Engineer: A phenylalanine on the target, a bacterial DUF4835 domain-containing protein, lies among aromatic rings from a 78-residue minibinder.

The target sequence is: MRRIVPLLFALLFAGASHAQELNCTVRVDRSQLNGDEFAFLDELQEDVSRYINNRAWTQDVFQDRERIDCSMQIILNEADGLSIFNGEIVVRASRPIYGSAQPTQLVLISDNDWAFTYTRGQSLVFDPERYDSFTSVLDFYTFLILGYDYDSFASLGGTPHFEQARRIAERARSNAGAQGWGNEFGEERSRYDLIRELLDPAFLPLRRAHFTYHFEVLDQFLLGPEDAWDRATGVLEELHELFLQFNTRRYATDVFFTAKYQELAALLREAPQRSEAYAFLSEMDPAHLSEYDKLVSGR

The starting binder is: MDKWDELQEWYKSRFEEALENLSDNLSEEEIKKLRKLFKSFHRHIFGMHIAEEIFEELKDLDDEEFLERLIELMMEYL

This is the structural model for those sequences.
């Protein structure tokens, strides 16, 4: 005990700076909105960039090299007056691979179900207790990125961030007219459906597959490709078991394959297991069959 | 289940055990700060692929030795 308090005090003084977890490239495309009256939106790109990048989203200490490289493209499709918009957001994030100069794509989501209010001069404020139709989507995808990143370094490590994303989605759902949060009967593949699947215990194999693929396959590949191929095939087998149980509830699974299909095909191209991998992938993810055909169509 | 799940759970359980057993000697604020730093450290050592090596240093330490050594390692890697 005599050394713990002095050591802790020294450590806290050394590491007292404010953490910035995301290094996000933000683009706002207003090309569909004609007229000088929309010129105030020209500053929105920088405002969103500061909101995402200059904020501590977690209590954790991030070194600069650990900042999560990501992008958010906001596309403003339509306006009703000067304050009500319909738009889209494309979210990407990447992760370093241990021992490699080449990163991997962590997540790619295209979300075209976003109606929001934004008024000239509006300050962007993070308030975890309040729904705002513009910032709540930014907040949701920020915590989603954090969840995927943390999961890729520790089994189920992203749970607190996914739980925050779920709280945001639940709050949004309680607001009349909130779009893209799964409010309507029969609606599928909303932001709420995604986060509900990620936090459903039945989908733990998907969360574990995300960790195993990044930590045990990609990060270990240069040290032992044969072992990495065995583990990758094991990941596909576990995902296939999930597919057999839940082939109609698959938004979170489709997000995984959207991010990974090209990399999986390239990674497994020279594997002894490539025909087995093809069998799993072609059944689970037929949308990317042309890429997976490379595993069996020759060398 | 697999060895990585077991190792990650060992770090979390061992850390919380040490905090609980030493809680009379630490303020609530110090405990909160230690939990914050531990979460970052846990992420760092797995991301750097040194968690097994550090486990070998920590596995046989008593609560006080464990926490002292953990803080020293945090100073080195954070």
């Amino acid at each position: 005990m005599r050394r713990i308090v002095p050591l802790l005090f020294a450590l806290l003084f050394a590491g007292a700076s404010h953490a910035q977890e995301l290094n996000c490239t933000v683009r706002v495309d207003r090309s569909q909105l004609n007229g000088d009256e929309f010129a105030f939106l020209d500053e929105l790109q920088e405002d969103v960039s500061r909101y995402i990048n200059n904020r501590a989203w977690t209590q954790d200490v991030f070194q600069d090299r650990e900042r999560i490289d990501c992008s958010m493209q906001i596309i403003l499709n339509e306006a009703d007056g000067l304050s009500i918009f319909n738009g889209e957001i494309v979210v990407r994030a990447s992760r370093p691979i241990y021992g490699s100069a080449q990163p991997t794509q962590l997540v790619l989501i295209s979300d075209n179900d976003w109606a929001f209010t934004y008024t000239r001069g509006q300050s962007l404020v993070f308030d975890p207790e309040r729904y705002d139709s513009f910032t709540s989507v930014l907040d949701f995808y920020t915590f989603l990125i954090l969840g995927y990143d943390y999961d890729s370094f520790a089994s189920l490590g992203g749970t607190p961030h996914f739980e925050q994303a779920r709280r945001i989605a639940e709050r949004a759902r309680s607001n009349a007219g909130a779009q893209g949060w799964g409010n309507e009967f029969g609606e599928e593949r909303s932001r709420y459906d995604l986060i509900r699947e990620l936090l459903d215990p039945a989908f733990l194999p998907l969360r574990r597959a995300h960790f195993t693929y990044h930590f045990e396959v990609l990060d270990q590949f240069l040290l032992g490709p044969e072992d990495a191929w065995d583990r990758a095939t094991g990941v596909l087998e576990e995902l296939h078991e999930l597919f057999l149980q839940f082939n109609t509830r698959r938004y979170a699974t489709d997000v995984f394959f959207t991010a990974k299909y090209q990399e999986l095909a390239a990674l497994l191209r020279e594997a002894p297991q490539r025909s087995e991998a093809y069998a799993f992938l072609s059944e689970m993810d037929p949308a990317h069959l042309s890429e997976y055909d490379k595993l069996v169509s020759g060398r | 289940m697999d060895k990585w799940d077991e190792l990650q759970e060992w770090y979390k359980s061992r850390f919380e055990e040490a905090l609980e057993n030493l809680s009379d000697n630490l303020s609530e604020e110090e405990i909160k700060k230690l939990r914050k730093l531990f979460k970052s450290f846990h992420r760092h050592i797995f991301g750097m692929h040194i968690a097994e090596e550090i486990f070998e240093e920590l596995k046989d330490l008593d609560d006080e030795e464990f926490l002292e050594r953990l803080i020293e390692l945090m100073m080195e890697y954070l």

Analyst: That is target Phe215, which meets binder Trp4, Phe46 and His49. The site also includes the target's acidic Glu66 and Asp149 and its greasy N-terminal helix. All structures and outcomes here are computed predictions, not laboratory measurements.

Engineer: What's the verdict on His49Arg in the binder?

Analyst: Unfavourable, with weaker predicted binding. His49, in a loop, rests against target Tyr98 and Phe215 and hydrogen-bonds to Asp219 and Gln220. The arginine design cannot be placed reliably, but a compact ring may fit here better than a long charged chain. The start remains the running best.

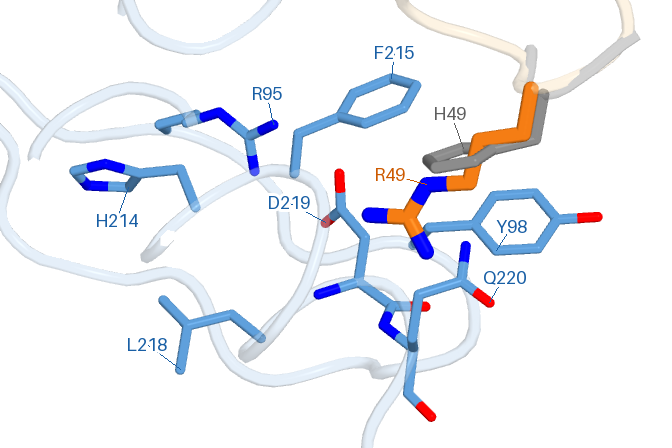
His49Arg is laid onto the earlier pose, old side chain gray and new orange, with target residues including Tyr98, Phe215 and Asp219 in blue. Each close-up shows one of several predicted models, with close polar atoms joined by dashes; the description keeps to bonds found in a majority of the models.

Engineer: If the binder carried Glu64Leu, would its binding get stronger?

Analyst: No, predicted binding stays about the same. Glu64, in helix 4, touches target Met1 and hydrogen-bonds to its backbone. Leucine lies against Met1 and Ile4 without that bond, while binder Leu26 and Ile71 lose contact with target Met1 and Leu8, respectively. Gains and losses may cancel, and the change is not kept.

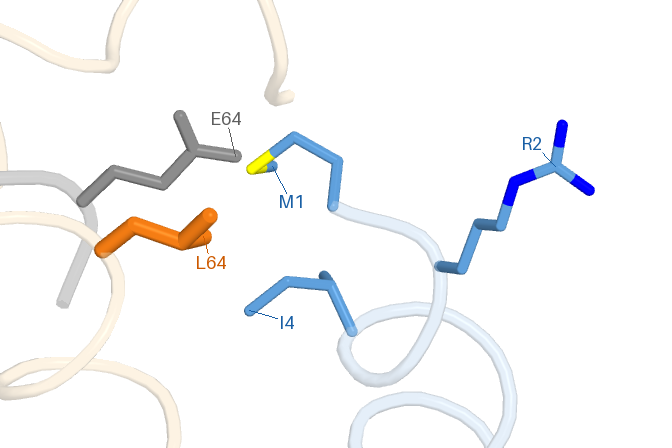
Glu64Leu is shown beside target Met1, Arg2 and Ile4.

Engineer: Could Asp5Asn with Leu22Met weaken the interaction?

Analyst: Yes, the pair is predicted to weaken it. In helix 1, Asp5 hydrogen-bonds to target Ser155 and forms a salt bridge with Arg208, while binder Leu22 touches target Met1. Losing the charge could matter, but no dependable structure emerges and neither change is tested alone. Both are dropped.

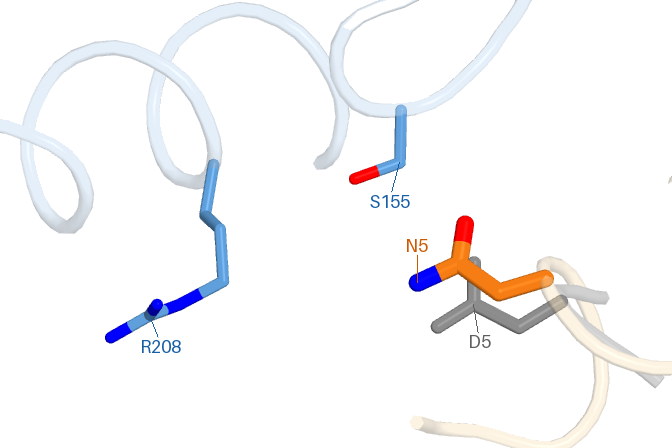
Asp5Asn appears with target Ser155 and Arg208.

Engineer: Say what Lys39Arg with Arg43Pro does to the interaction.

Analyst: It loosens the modelled interaction. In helix 2, Lys39 only grazes target Asp60, whereas binder Arg43 forms salt bridges with target Glu66 and Asp149 and leans on Phe62 and Tyr150. The new arrangement is uncertain. Proline removes the charge and tends to break helices, a plausible cause, though the changes are not separated. Neither is kept.

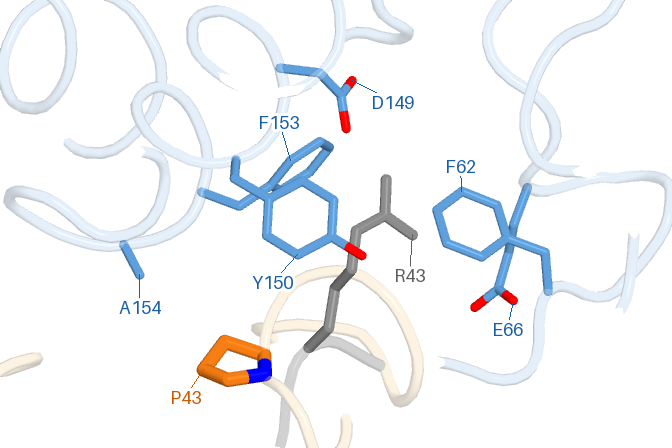
Arg43Pro is drawn with target residues including Phe62, Glu66, Asp149 and Tyr150.

Engineer: Does Glu64Arg do anything to binding at all?

Analyst: Not really, it's predicted to be neutral. Arginine gives up the contacts with target Met1 and just brushes Arg3. Elsewhere, binder Gln8 gains a hydrogen bond to the backbone of target Phe153, and binder His44 gains one to target Arg65. With acidic, greasy and basic side chains faring alike, position 64 seems tolerant. Glutamate stays.

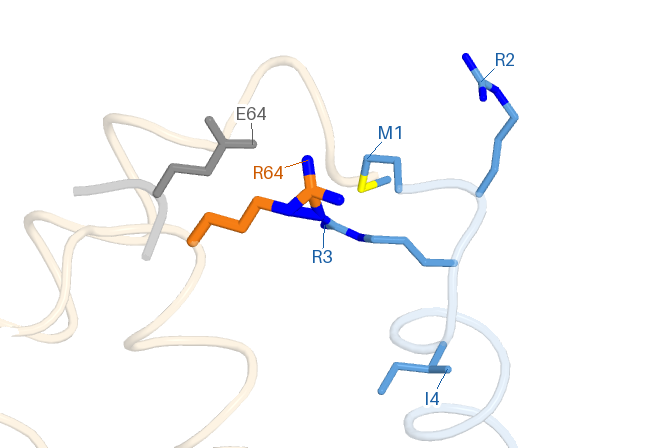
Glu64Arg is shown near target Met1, Arg2, Arg3 and Ile4.

Engineer: Is Met75Arg a help, a hindrance, or neither?

Analyst: Neither, really, by the prediction. Met75, in helix 4, rests on target Leu11. Arginine's long carbon stem might substitute, but its placement is too doubtful for contacts to explain the result. The start is still the running best.

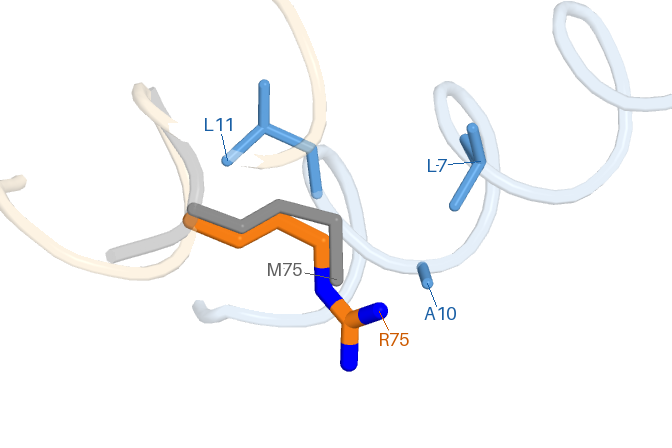
Met75Arg appears beside target Leu7, Ala10 and Leu11.

Engineer: What's the verdict on Arg43Leu with Glu68Tyr?

Analyst: Unfavourable, with weaker binding expected. Leucine suits a helix but cannot replace Arg43's salt bridges to target Glu66 and Asp149. Binder Glu68, in helix 4, lies against target Arg3 and Ile4. The new contacts are unresolved. Both designs lacking Arg43 fare worse, suggesting that its charge matters, though each carries another change. This pair is dropped too.

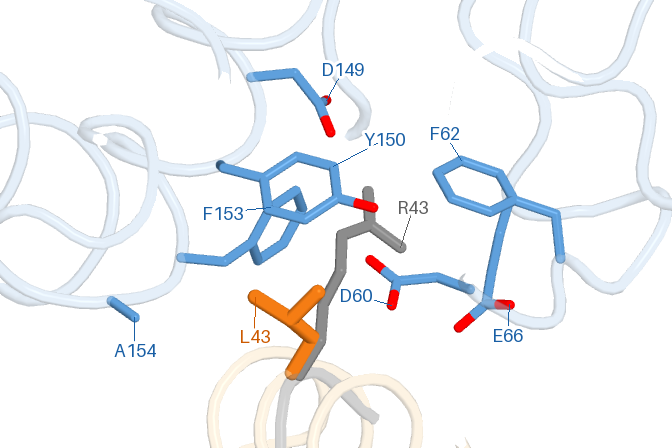
Arg43Leu is laid onto the earlier pose near target Phe62, Glu66, Asp149 and Tyr150.

Engineer: If the binder carried Phe46Lys and Glu68Asp, would binding get stronger?

Analyst: No, it is predicted to weaken instead. Lysine removes the helix 2 ring that meets target Phe215, and aspartate shortens the reach toward target Arg3 and Ile4. Either could cost packing, but there is no trustworthy structure to consult. Neither carries forward.

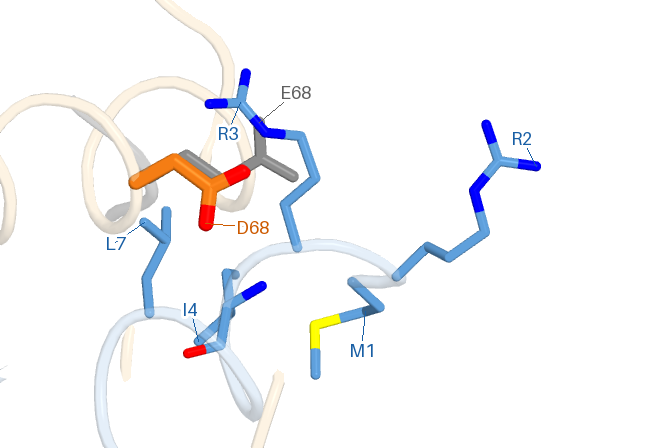
Glu68Asp is laid onto the earlier pose beside target Arg3, Ile4 and Leu7.

Engineer: Could Tyr77Trp weaken the interaction?

Analyst: Unlikely; it is expected to strengthen it. Tyr77, in helix 4, hardly reaches target Gln63. Tryptophan settles against target Val61 and Gln63 and hydrogen-bonds to Glu66. Its larger ring probably fills space that tyrosine leaves open. This design becomes the running best.

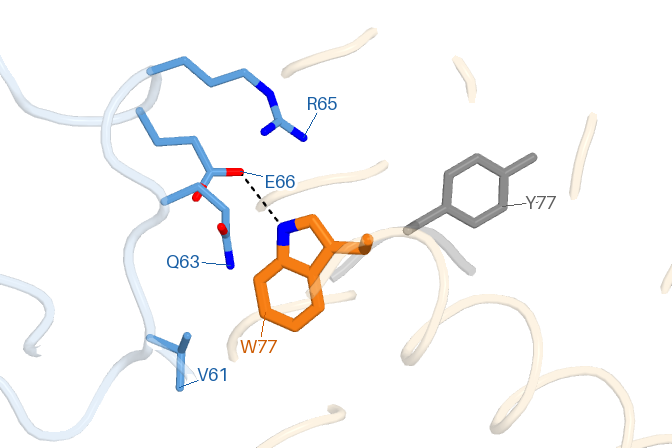
Tyr77Trp is shown with target Val61, Gln63, Arg65 and Glu66.

Engineer: Say what Trp4Phe with Trp77Tyr does to the interaction.

Analyst: It loosens the predicted interaction greatly. Trp4, in helix 1, sits against target Phe211 and Phe215 and donates a hydrogen bond to Glu216, which phenylalanine cannot do. No reliable placement emerges. Reverting position 77 undoes the previous gain, so the share due to Trp4Phe is unclear. Both tryptophans stay.

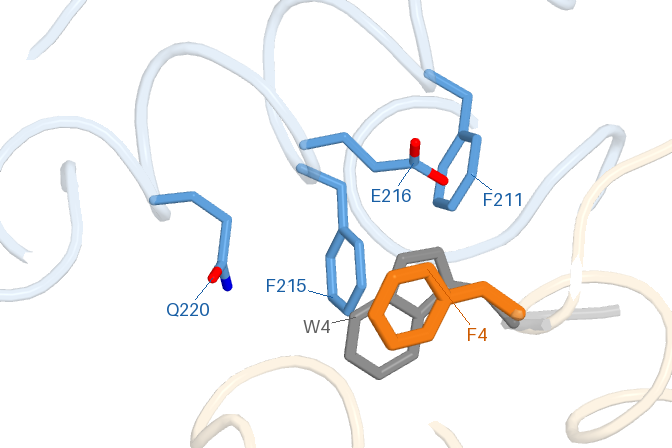
Trp4Phe appears among target Phe211, Phe215, Glu216 and Gln220.

Engineer: Does His44Lys with Met75Val do anything to binding at all?

Analyst: Yes, it sharply weakens computed binding. In the running best, His44 of helix 2 hydrogen-bonds to target Glu66, and binder Met75 covers target Ala10 and Leu11. Lysine may miss the histidine's geometry, while valine is shorter and less suited to helices. Without a dependable structure, both ideas are conjecture. The pair is set aside.

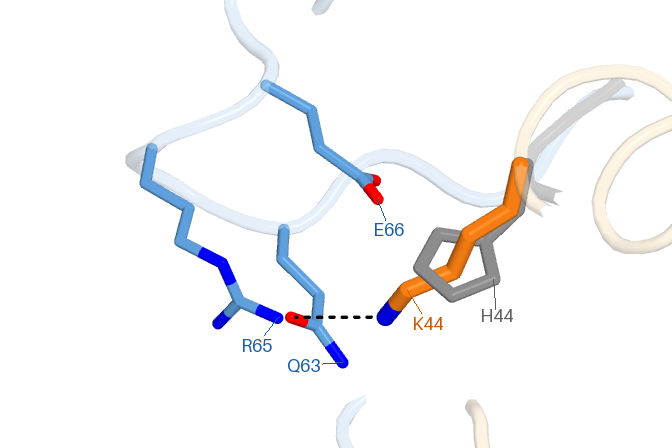
His44Lys is drawn with target Gln63, Arg65 and Glu66.

Engineer: What about Lys36Asp with Leu78Ala: a help, a hindrance, or neither?

Analyst: A large hindrance, according to the prediction. Lys36, in helix 2, skims target Gln59, and the binder's terminal Leu78 only brushes target Leu11, Ala14, Val61 and Gln63. Such light contacts don't explain the loss, and the new ones are uncertain. The running best is unchanged.

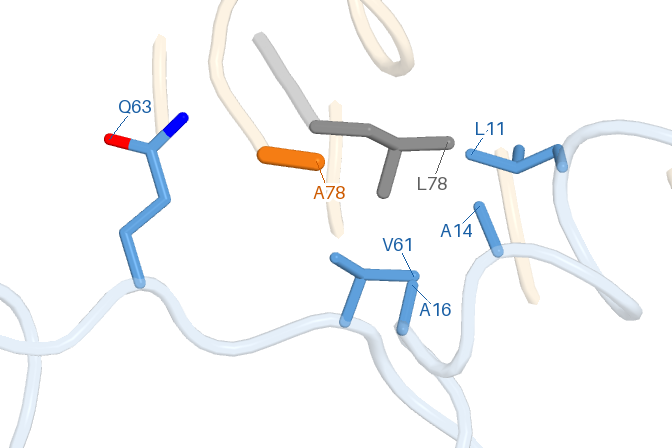
Leu78Ala is shown near target Leu11, Ala14, Val61 and Gln63.

Engineer: What's the verdict on Asp5Glu with Gly47Lys?

Analyst: Favourable: predicted binding improves greatly. In the running best, Asp5 scarcely reaches target Ser155, whereas the longer glutamate rests on it and forms a hydrogen bond. Binder Gly47, in helix 2, grazes target Phe153; lysine lies along that ring and forms a salt bridge with target Glu66. Added reach may help at either position, and both changes enter the new running best.

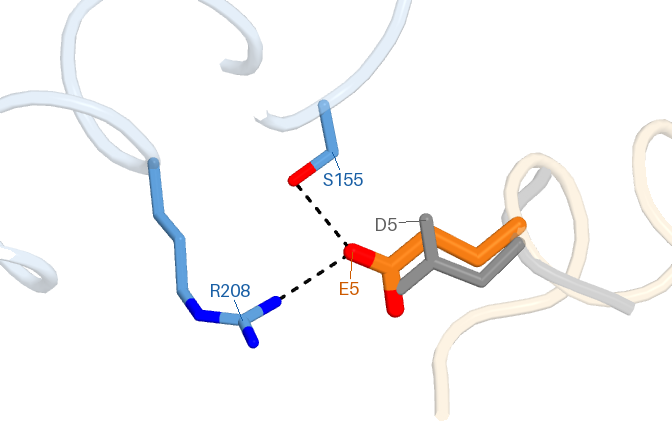
Asp5Glu appears beside target Ser155 and Arg208.

Engineer: If the binder carried Lys47Glu, would binding get stronger?

Analyst: No, modelled binding weakens instead. Glutamate still touches target Phe153, but loses the salt bridge and puts negative charge near target Glu66 and Asp149. Binder Trp77 regains a hydrogen bond to target Glu66, apparently not enough to compensate. This single change suggests that the patch prefers positive charge, and Lys47 stays.

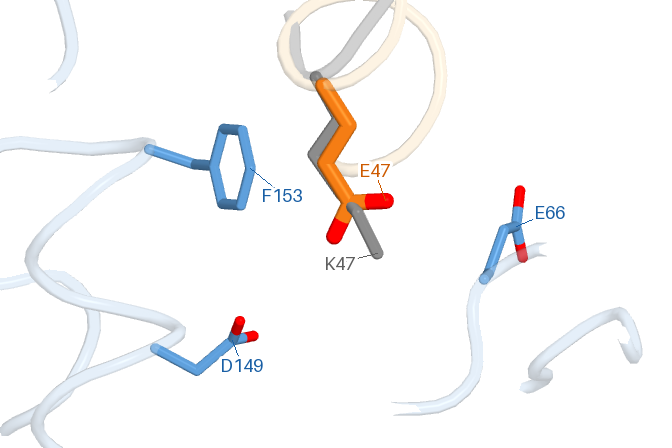
Lys47Glu is drawn with target Glu66, Asp149 and Phe153.

Engineer: Could Asp2Ser with Asn25Tyr weaken the interaction?

Analyst: Unlikely; the pair is predicted to strengthen it. Asp2, in the binder's opening loop, sits near the like-charged target Glu216, and serine offers a hydrogen bond instead. In helix 1, Asn25 has no steady contact in the running best, while tyrosine meets target Met1. Target Phe211 loses binder Trp4 but gains Glu5 and Gln8, although Glu5 now approaches the negative charge of target Glu216. Relief of repulsion at position 2 or added packing could be responsible. Both changes are kept.

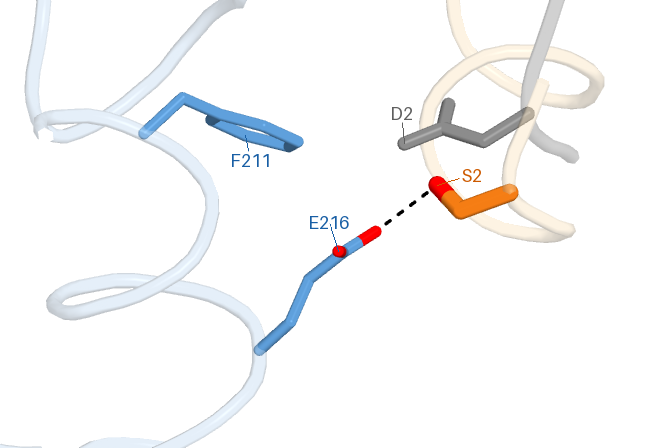
Asp2Ser is shown with target Phe211 and Glu216.

Engineer: Which design is best overall?

Analyst: The one combining Asp2Ser, Asp5Glu, Asn25Tyr, Gly47Lys and Tyr77Trp. It is predicted to bind far better than the start, with a confidently modelled interface.

Its sequence is: MSKWEELQEWYKSRFEEALENLSDYLSEEEIKKLRKLFKSFHRHIFKMHIAEEIFEELKDLDDEEFLERLIELMMEWL

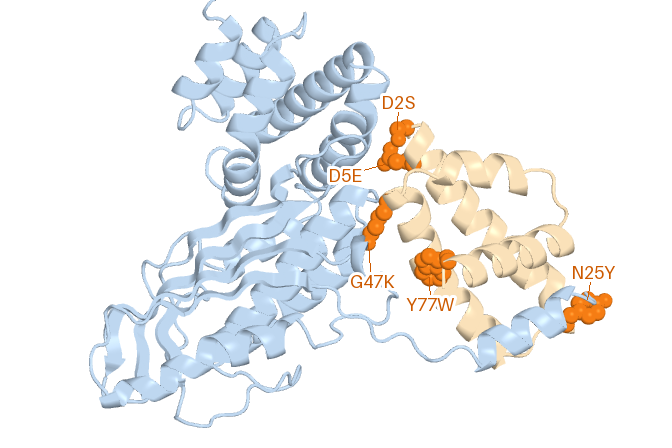
The whole final complex shows the target in pale blue and the binder in pale orange, with side chains that differ from the start as orange spheres.

Engineer: What does this target want from a binder?

Analyst: The predictions favour long, positive side chains facing target Glu66 and Asp149: lysine at binder position 47 and probably arginine at 43, with His44 supplying a hydrogen bond. Around target Phe215 they favour binder rings, namely His49 and, less certainly, Trp4 and Phe46. Tryptophan is preferred to tyrosine at binder position 77, beside target Val61 and Gln63.

Binder Leu34, Leu37, Leu67 and Ile71 cover the target's greasy N-terminal helix, though none is varied. Paired changes support a small polar residue at binder position 2, glutamate at 5 and tyrosine at 25, while position 64 appears flexible in its needs. The predictions argue against negative charge at binder position 47 and arginine at 49. They also suggest caution with an acid at 2, proline in helix 2, or replacing Lys36 and Leu78 just because their contacts look slight.